# Side-chain preferences of a nanobody interface on RaiA

The surface covered by this nanobody lies near the N-terminus of RaiA, a ribosome-associated translation inhibitor from Rhodospirillales. It comprises one face of a helix, where charged and polar side chains surround a phenylalanine, and a neighbouring strand with aliphatic side chains.

Target sequence: MQTALQVVFHGMDHSDALEQRIFEEFKKLEKFHQSITDCRVTIEAPHRHHRKGKLYDIAINLDVPGGGLTARTGGSNNPAHADPGIALRDVFQTITRQLKELSERQNAHRA

Starting nanobody (VHH) sequence: QVQLQESGGGLVQAGGSLRLSCAASGNTSGISGMGWYRQAPGKEREFVAAIFGSRNPSYADSVKGRFTISRDNAKNTVYLQMNSLKPEDTAVYYCASSFFKYWGQGTQVTVSS

A model of the two together, with the target as the first chain:
């Protein structure tokens, strides 16, 4: 059993549609690397009174054999991240790239 | 604590249909997504279908168009309607909820040719 996808919403109501999208992105990631042991996705809605409060801040913490990986959108200041779907796609692309790099290092070490 | 109870498994001929049910009980206030995984002998457990809320389903490619997941939100019960069953669908089917924190004991589905 591949275990433990956790999704946490901060500053916003629970969204079934975002959960579905996160689940689908996670399945793509899991297909790429079958040994994922834990995945935590934290999504923080924009704050109305903060200077950068119009952007979604999404973080992924991924546990795999060989090390933990993290990715987030919160430091990029990308205006497209006012759309939570785009923020999700971008952060999953980042974590996928990190996972691919980790796999390449592990394969090189095996040799 | 949440308990998941599957029902509806059994033996069916290829081309037939079966409907699985999974009822969640206990402290269900935190239940969001619910769904089904299956495991055939000698294979890893694989995703079948999940539903988020009552109108947001996801399916594995191998079952799209043949299986339908639905949910009664008021009763925290999900259903898996399995049509056009194939011998390859033979497996133990497990119910899961809350991003797979809770799992049922599994129900056997056997499809004979």
């Amino acid at each position: 059993m591949q275990t433990a996808l956790q999704v946490v919403f901060h500053g916003m109501d629970h969204s079934d549609a975002l959960e579905q999208r996160i689940f689908e992105e996670f399945k793509k990631l899991e297909k790429f690397h079958q040994s994922i042991t834990d995945c935590r996705v934290t999504i923080e809605a924009p704050h109305r009174h903060h200077r950068k409060g119009k952007l979604y801040d999404i973080a992924i913490n991924l546990d795999v054999p060989g090390g933990g990986l993290t990715a987030r959108t919160g430091g990029s200041n990308n205006p497209a991240h006012a759309d939570p779907g785009i923020a999700l796609r971008d952060v999953f692309q980042t974590i996928t790239r990190q996972l691919k790099e980790l796999s390449e290092r592990q394969n090189a070490h095996r040799a | 604590q949440v308990q998941l109870q599957e029902s509806g498994g059994g033996l069916v001929q290829a081309g037939g249909s079966l409907r699985l049910s999974c009822a969640a009980s206990g402290n269900t206030s935190g239940i969001s997504g619910m769904g089904w995984y299956r495991q055939a002998p000698g294979k890893e457990r694989e995703f079948v279908a999940a539903i988020f809320g009552s109108r947001n389903p996801s399916y594995a490619d191998s079952v799209k168009g043949r299986f339908t997941i639905s949910r009664d939100n008021a009763k925290n019960t999900v259903y898996l309607q399995m049509n056009s069953l194939k011998p390859e669908d033979t497996a133990v089917y497990y119910c899961a909820s809350s991003f797979f924190k809770y799992w049922g004991q599994g129900t056997q589905v056997t499809v004979s040719s």

All structures, and all gains, losses and ties in binding, are computed rather than measured. Each variant is built from and compared with the incumbent, the best design so far. Numbering is sequential along each chain, not an antibody scheme. Replacements are always in the binder.

At the start, the binder's CDR1 meets target Glu19, CDR2 lies along the helix, and CDR3 reaches both helix and strand. Framework residues Tyr37 and Phe47 contact target Lys27, and Phe47 also rests on target Phe23.

## CDR1 and the start of the helix

The variant changing serine 32 to glutamine and glycine 33 to valine is predicted to keep about the affinity of the incumbent. Ser32 hydrogen-bonds to target Glu19, whereas the longer Gln32 gives up that bond and packs against target His14. Position 33 only grazes Glu19 either way, and binder Ala50 loses contact with target Phe23. The gain and losses may offset one another, and the starting design stays.

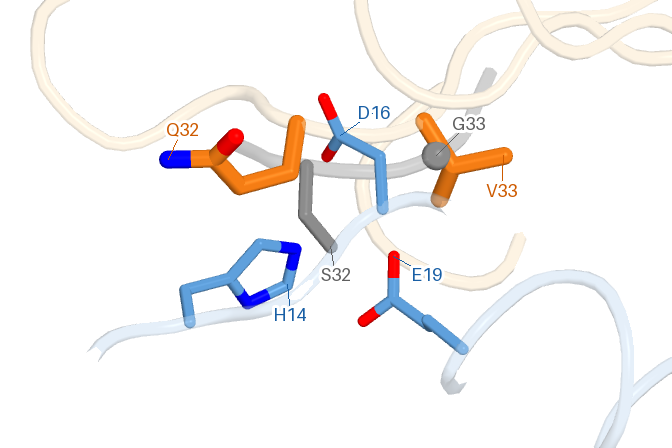
Serine 32 to glutamine and glycine 33 to valine near target His14, Asp16 and Glu19, with old side chains gray, new ones orange and target residues blue. Here and below, any dashes link polar atoms that lie close in one sampled model; only those that persist from model to model count as bonds in the text.

With serine 32 to threonine and glycine 33 to alanine, predicted binding improves. Threonine keeps a hydroxyl for the bond to target Glu19 and adds a methyl group, and it now packs on target His14 as well. Holding both contacts probably helps, although Ala33, still marginal to Glu19, is not tested separately. Binder Ala50 again leaves target Phe23. This variant becomes the incumbent.

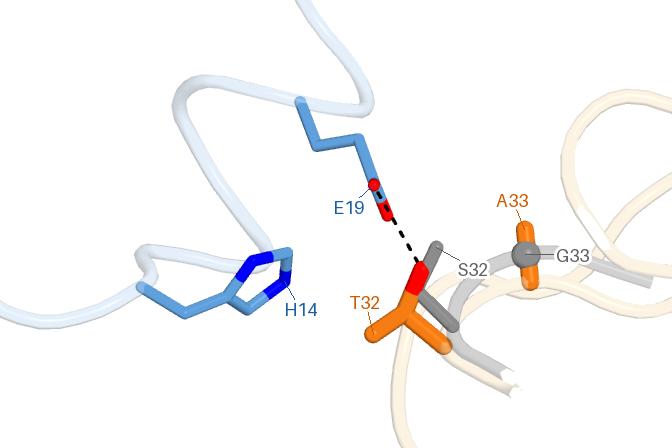
Serine 32 to threonine and glycine 33 to alanine beside target His14 and Glu19.

## The loops across helix and strand

Replacing phenylalanine 52 with valine and tyrosine 59 with lysine, both in CDR2, severely undermines the modelled interaction. Phe52 lies across target Asp16, Glu19, Gln20 and Phe23, while Tyr59 has no steady contact. Valine is probably too small to cover that stretch, but the variant has no reliable pose in which to check this.

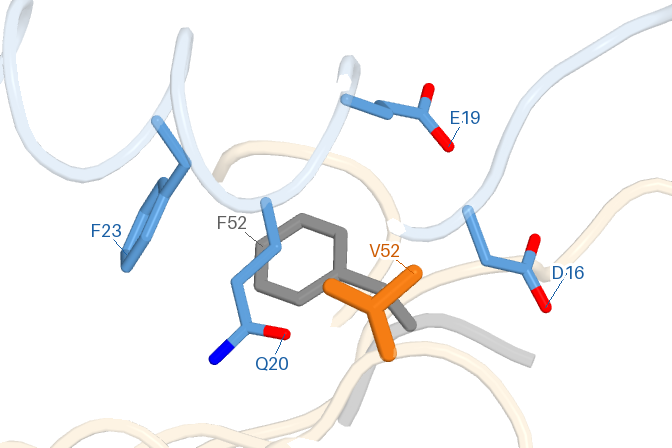
Phenylalanine 52 to valine, with target Asp16, Glu19, Gln20 and Phe23.

The variant with asparagine 56 to glutamine and phenylalanine 99 to tyrosine is expected to lose much of its affinity. In the incumbent, Asn56 of CDR2 packs on target Asp16 and Gln20 and hydrogen-bonds to the latter. Phe99 of CDR3 sits against target Leu5, Val7 and Glu19. No dependable complex emerges, and an added hydroxyl beside the aliphatic strand residues is one possible cause.

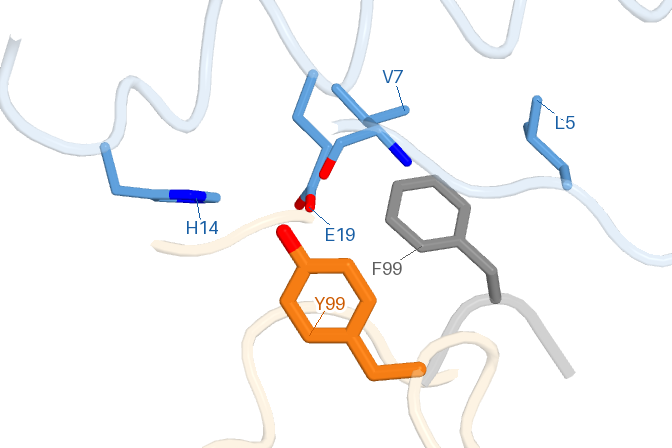
Phenylalanine 99 to tyrosine, overlaid on the earlier pose near target Leu5, Val7 and Glu19.

With phenylalanine 52 to valine, glycine 53 to leucine, serine 58 to arginine and phenylalanine 99 to leucine, predicted binding weakens sharply. Two aromatic contact residues shrink, and bulk appears where Gly53 skims target Asp16. Arginine also displaces the small hydroxyl with which Ser58 bonds to target Gln20 and Glu24 in the incumbent. The new placement is uncertain, so these effects cannot be separated.

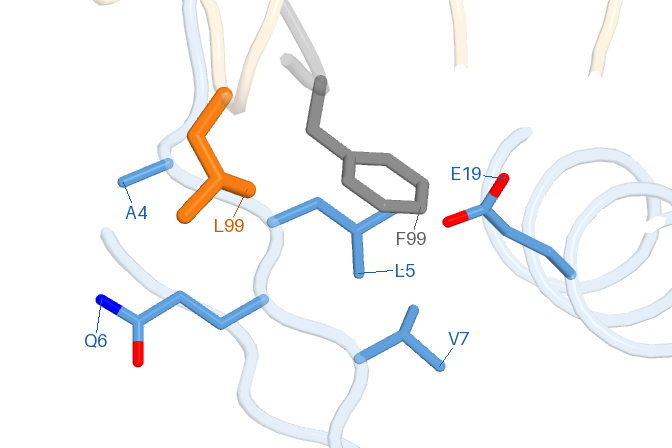
Phenylalanine 99 to leucine, overlaid on the earlier pose near target Leu5, Val7 and Glu19.

Changing threonine 32 to arginine, alanine 33 to lysine, serine 58 to glutamine and phenylalanine 100 to methionine greatly weakens the computed interaction. Positive charges might seem suited to target Glu19, but these long side chains may not fit where short ones sat. The hydroxyls at 32 and 58 also disappear, as does the Phe100 ring that packs on target Phe23. No trustworthy pose results.

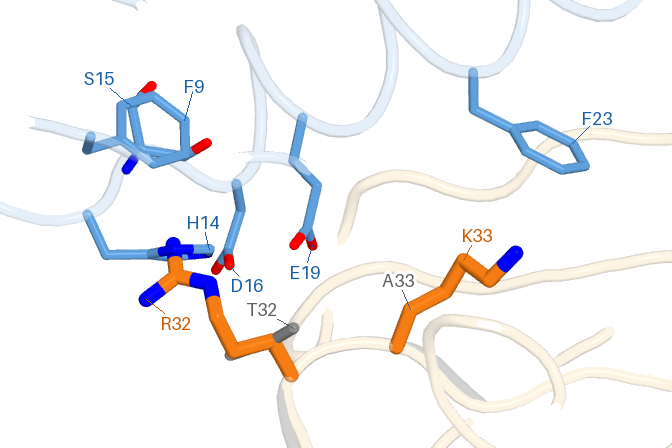
Threonine 32 to arginine and alanine 33 to lysine, overlaid on the earlier pose near target His14, Asp16 and Glu19.

The phenylalanine 52 to tyrosine and serine 58 to histidine variant is predicted to bind far less well. Tyrosine keeps the ring that covers the helix but adds a polar tip, and histidine puts a ring where serine bonds to target Gln20 and Glu24. Either could crowd the helix face, though the model cannot settle on an arrangement.

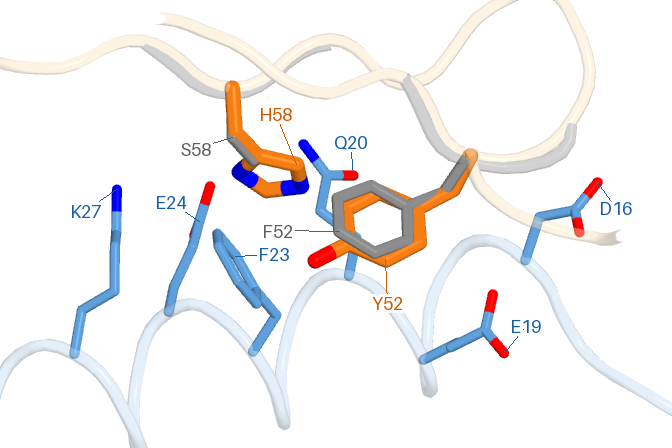
Phenylalanine 52 to tyrosine and serine 58 to histidine, overlaid on the earlier pose near target Gln20, Phe23 and Glu24.

With threonine 32 to alanine, phenylalanine 52 to methionine, serine 58 to isoleucine and phenylalanine 99 to tyrosine, expected affinity falls steeply. Alanine and isoleucine cannot supply the side-chain hydrogen bonds to target Glu19, Gln20 and Glu24, and flexible methionine lacks the flat face of Phe52. These losses plausibly add up, but the resulting contacts are unresolved.

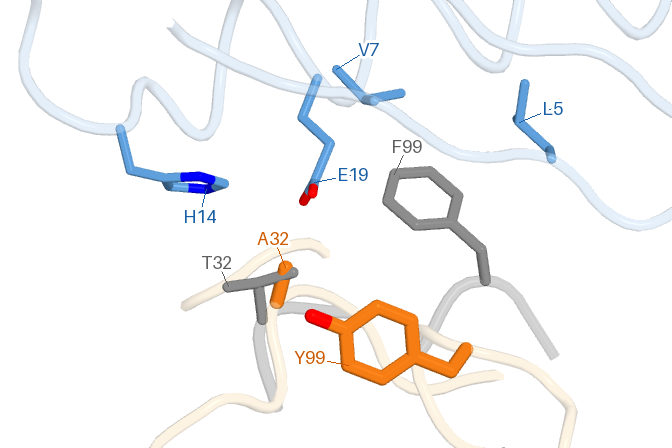
Phenylalanine 99 to tyrosine and threonine 32 to alanine, overlaid on the earlier pose near target Val7, His14 and Glu19.

Under the combination of threonine 32 to isoleucine, proline 57 to leucine, phenylalanine 99 to tyrosine and phenylalanine 100 to threonine, the modelled interaction is badly undermined. Isoleucine is branched like threonine but cannot hydrogen-bond to target Glu19, and both CDR3 phenylalanines change. Pro57 bonds to target Gln20 through its backbone, which leucine could in principle also do. Without a credible pose, the cause stays open.

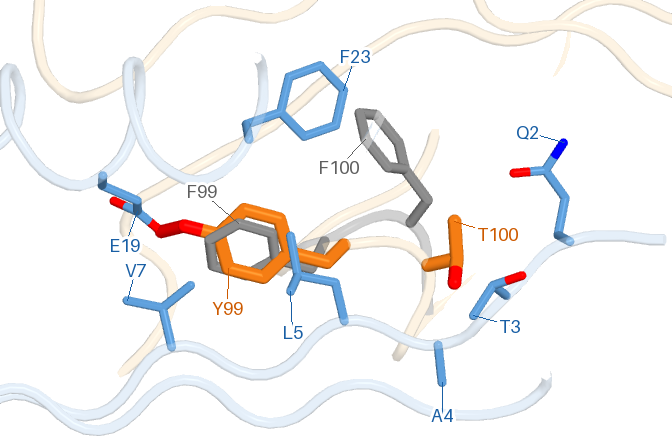
Phenylalanine 99 to tyrosine and phenylalanine 100 to threonine, with target Leu5, Val7, Glu19 and Phe23.

The variant carrying asparagine 56 to arginine, serine 58 to aspartate, phenylalanine 99 to tyrosine and phenylalanine 100 to methionine is predicted to lose affinity heavily. Aspartate brings a negative charge to a position that bonds to target Glu24, so repulsion is plausible, although the complex is too uncertain to show it. Tyr99 recurs in these large losses, but never alone.

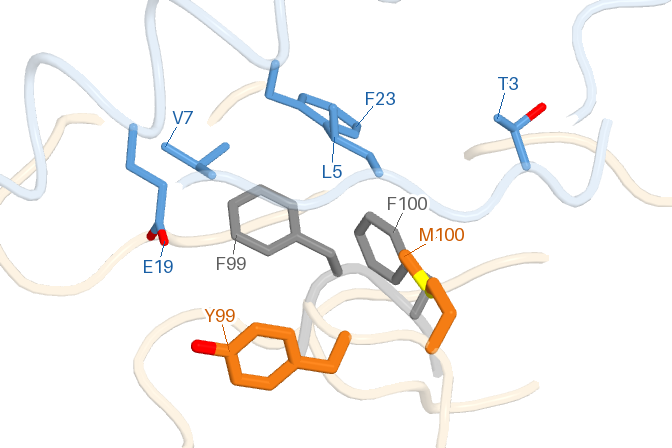
Phenylalanine 99 to tyrosine and phenylalanine 100 to methionine, overlaid on the earlier pose near target Leu5, Val7 and Phe23.

With phenylalanine 52 to tyrosine and asparagine 56 to alanine, computed binding is far weaker. Alanine removes the amide that bonds to target Gln20 and offers little to pack on target Asp16. Tyrosine again accompanies an unreliable pose, this time with Ser58 intact, which suggests without proving that position 52 tolerates a hydroxyl poorly.

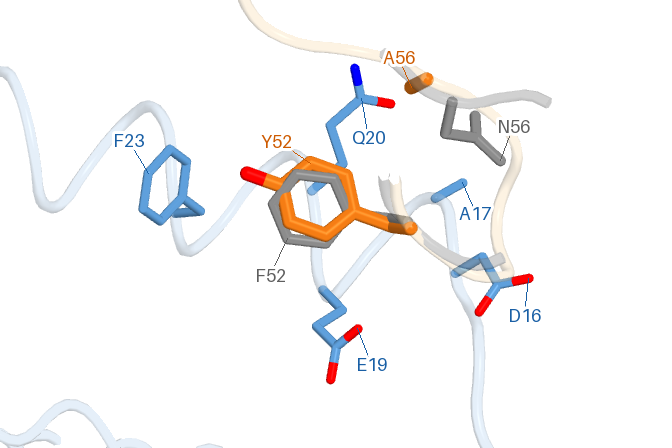
Phenylalanine 52 to tyrosine and asparagine 56 to alanine, overlaid on the earlier pose near target Asp16, Gln20 and Phe23.

Replacing phenylalanine 52 with tyrosine, asparagine 56 with serine, serine 58 with leucine and phenylalanine 99 with leucine strongly undermines the predicted interaction. All three altered CDR2 residues touch target Gln20 in the incumbent, and Leu58 cannot reproduce the hydrogen bonds of serine. Leu99 remains hydrophobic but may be too small to span target Leu5, Val7 and Glu19. No well-defined complex is available to test these ideas.

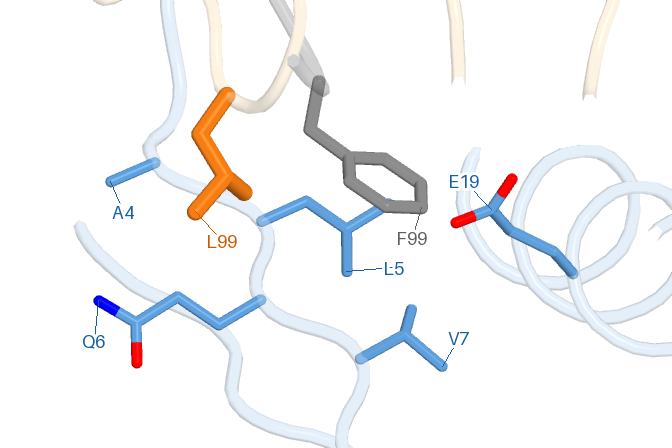
Phenylalanine 99 to leucine, overlaid on the earlier pose beside target Leu5, Gln6, Val7 and Glu19.

The asparagine 56 to arginine and phenylalanine 100 to tyrosine variant is expected to bind much more weakly. Arginine could in principle pair with target Asp16, yet it is far longer than the asparagine that sits there. Tyrosine adds polarity to the ring resting on target Phe23. The binder is not placed with any certainty, and the old contacts do not show which replacement matters more.

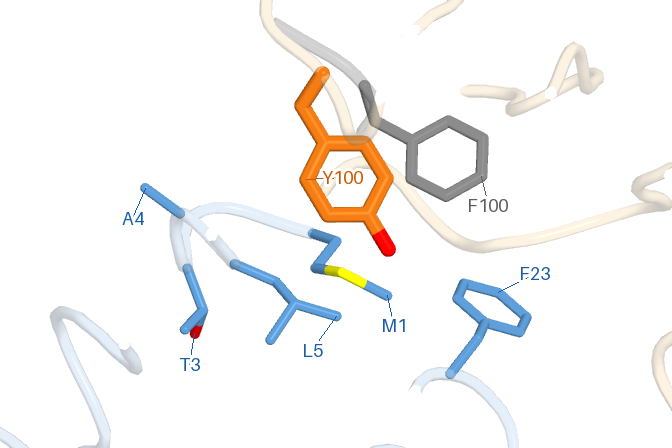
Phenylalanine 100 to tyrosine, with target Thr3, Leu5 and Phe23.

With threonine 32 to isoleucine, phenylalanine 52 to isoleucine, glycine 53 to methionine and asparagine 56 to threonine, predicted binding drops drastically. The hydroxyl facing target Glu19 and the ring covering the helix are both removed, and methionine adds bulk near target Asp16. As with every replacement of Phe52 so far, no convincing pose is found. The Thr32 and Ala33 design remains the incumbent.

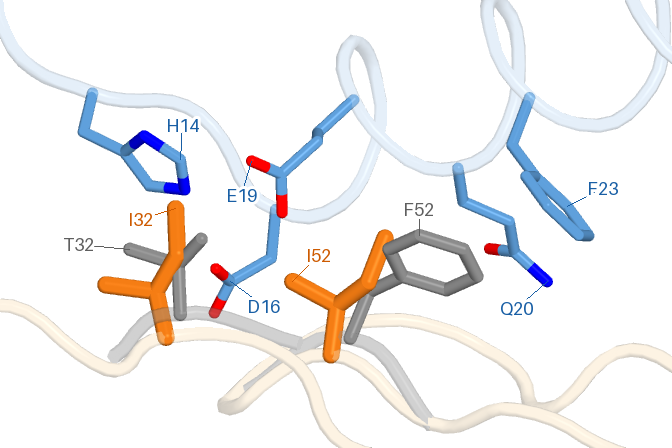
Phenylalanine 52 to isoleucine and threonine 32 to isoleucine, overlaid on the earlier pose near target His14, Glu19 and Phe23.

## Around target Gln20 and Phe23

Due to proline 57 to threonine and serine 98 to isoleucine, the modelled interaction is reinforced. Thr57 retains the backbone hydrogen bond to target Gln20, so that bond does not require proline. In CDR3, Ser98 has no steady contact, whereas Ile98 packs on target Phe23 and binder Phe100 ceases to do so. The branched hydrocarbon may cover that ring better, though the two replacements are not separated. Both are carried forward.

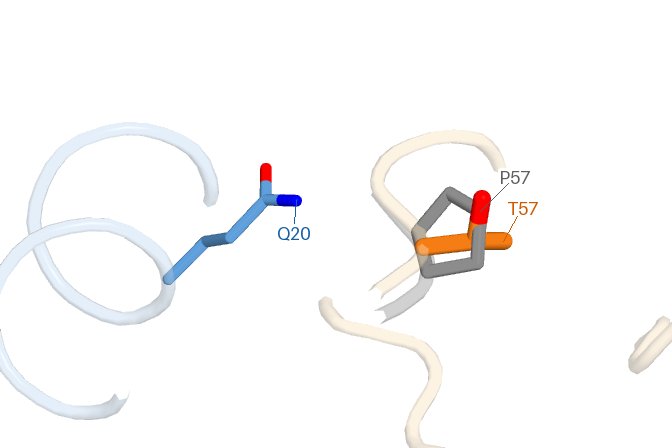
Proline 57 to threonine beside target Gln20.

The arginine 55 to threonine and phenylalanine 100 to glutamine variant is predicted to roughly match the affinity of the incumbent. Position 55 in CDR2 makes no steady contact with either side chain. Phe100 now only brushes target Leu5, and Gln100 has no lasting contact, while binder Asn56 regains packing on target Asp16. With Ile98 on target Phe23, the ring at 100 appears dispensable. The incumbent is unchanged.

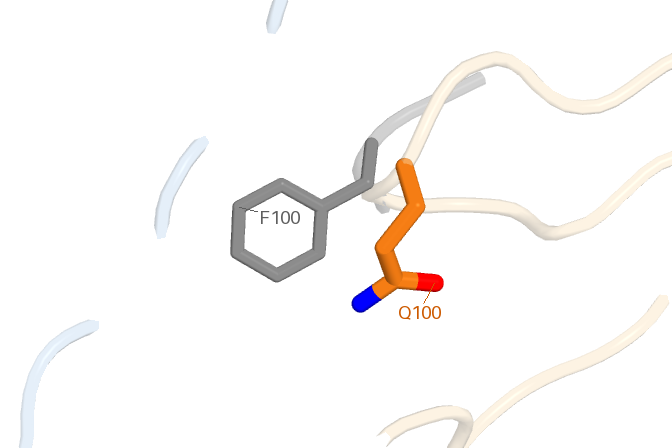
Phenylalanine 100 to glutamine, with no target residue close enough to be drawn.

With asparagine 56 to leucine, serine 58 to threonine, phenylalanine 100 to glutamine and lysine 101 to asparagine, predicted binding improves. Leu56 trades the hydrogen bond to target Gln20 for packing on target Asp16 and Ala17. Thr58 keeps the bonds to target Gln20 and Glu24 and also packs on Glu24. In CDR3, Gln100 loses the faint touch on target Leu5, and Asn101 only grazes target Gln2, on which Lys101 packs. The added CDR2 packing is the likeliest source of the gain, and all four replacements are kept.

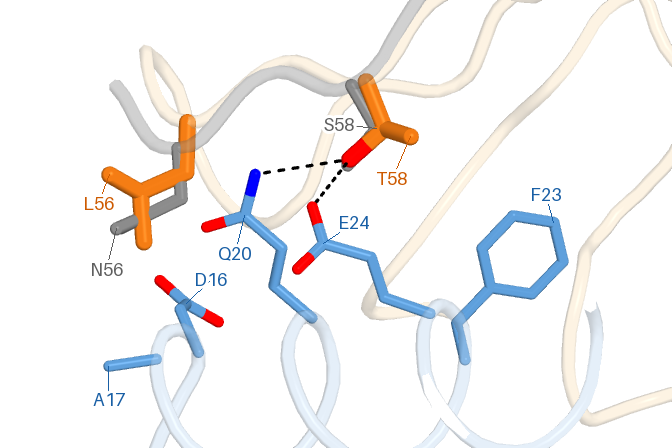
Serine 58 to threonine and asparagine 56 to leucine, with target Asp16, Ala17, Gln20 and Glu24.

## What the target surface favors

This last variant is the best design overall. It is predicted to bind far better than the starting nanobody, with a confidently modelled interface.

Final sequence: QVQLQESGGGLVQAGGSLRLSCAASGNTSGITAMGWYRQAPGKEREFVAAIFGSRLTTYADSVKGRFTISRDNAKNTVYLQMNSLKPEDTAVYYCASIFQNYWGQGTQVTVSS

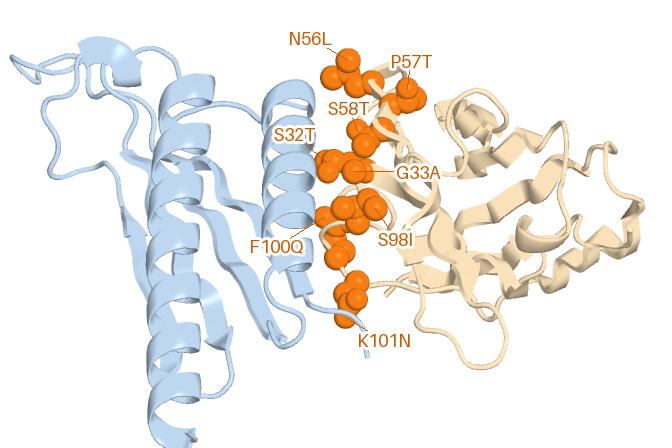
The final complex, with the target pale blue, the binder pale orange and side chains that differ from the start as orange spheres.

The predictions favor a hydrophobic centre, with binder Phe47, Phe52 and Ile98 on target Phe23 and binder Phe99 against target Leu5, Val7 and Glu19. Phe47 is never varied, while every variant replacing Phe52 or Phe99 fares far worse, always alongside other replacements.

Around this centre they favor compact side chains that hydrogen-bond and pack at once: threonine at binder position 32 for target His14 and Glu19, and at 58 for target Gln20 and Glu24. Leucine at 56 suits the helix surface at target Asp16 and Ala17, and position 57 contributes through its backbone. Positions 55 and 100 appear permissive once Ile98 is present.

With the caution that no replacement is tested alone, the predictions argue against tyrosine or aliphatic residues at 52 and 99, bulk at 53, large or charged residues at 58, and long basic side chains at 32, 33 and 56, despite the acidic target residues nearby.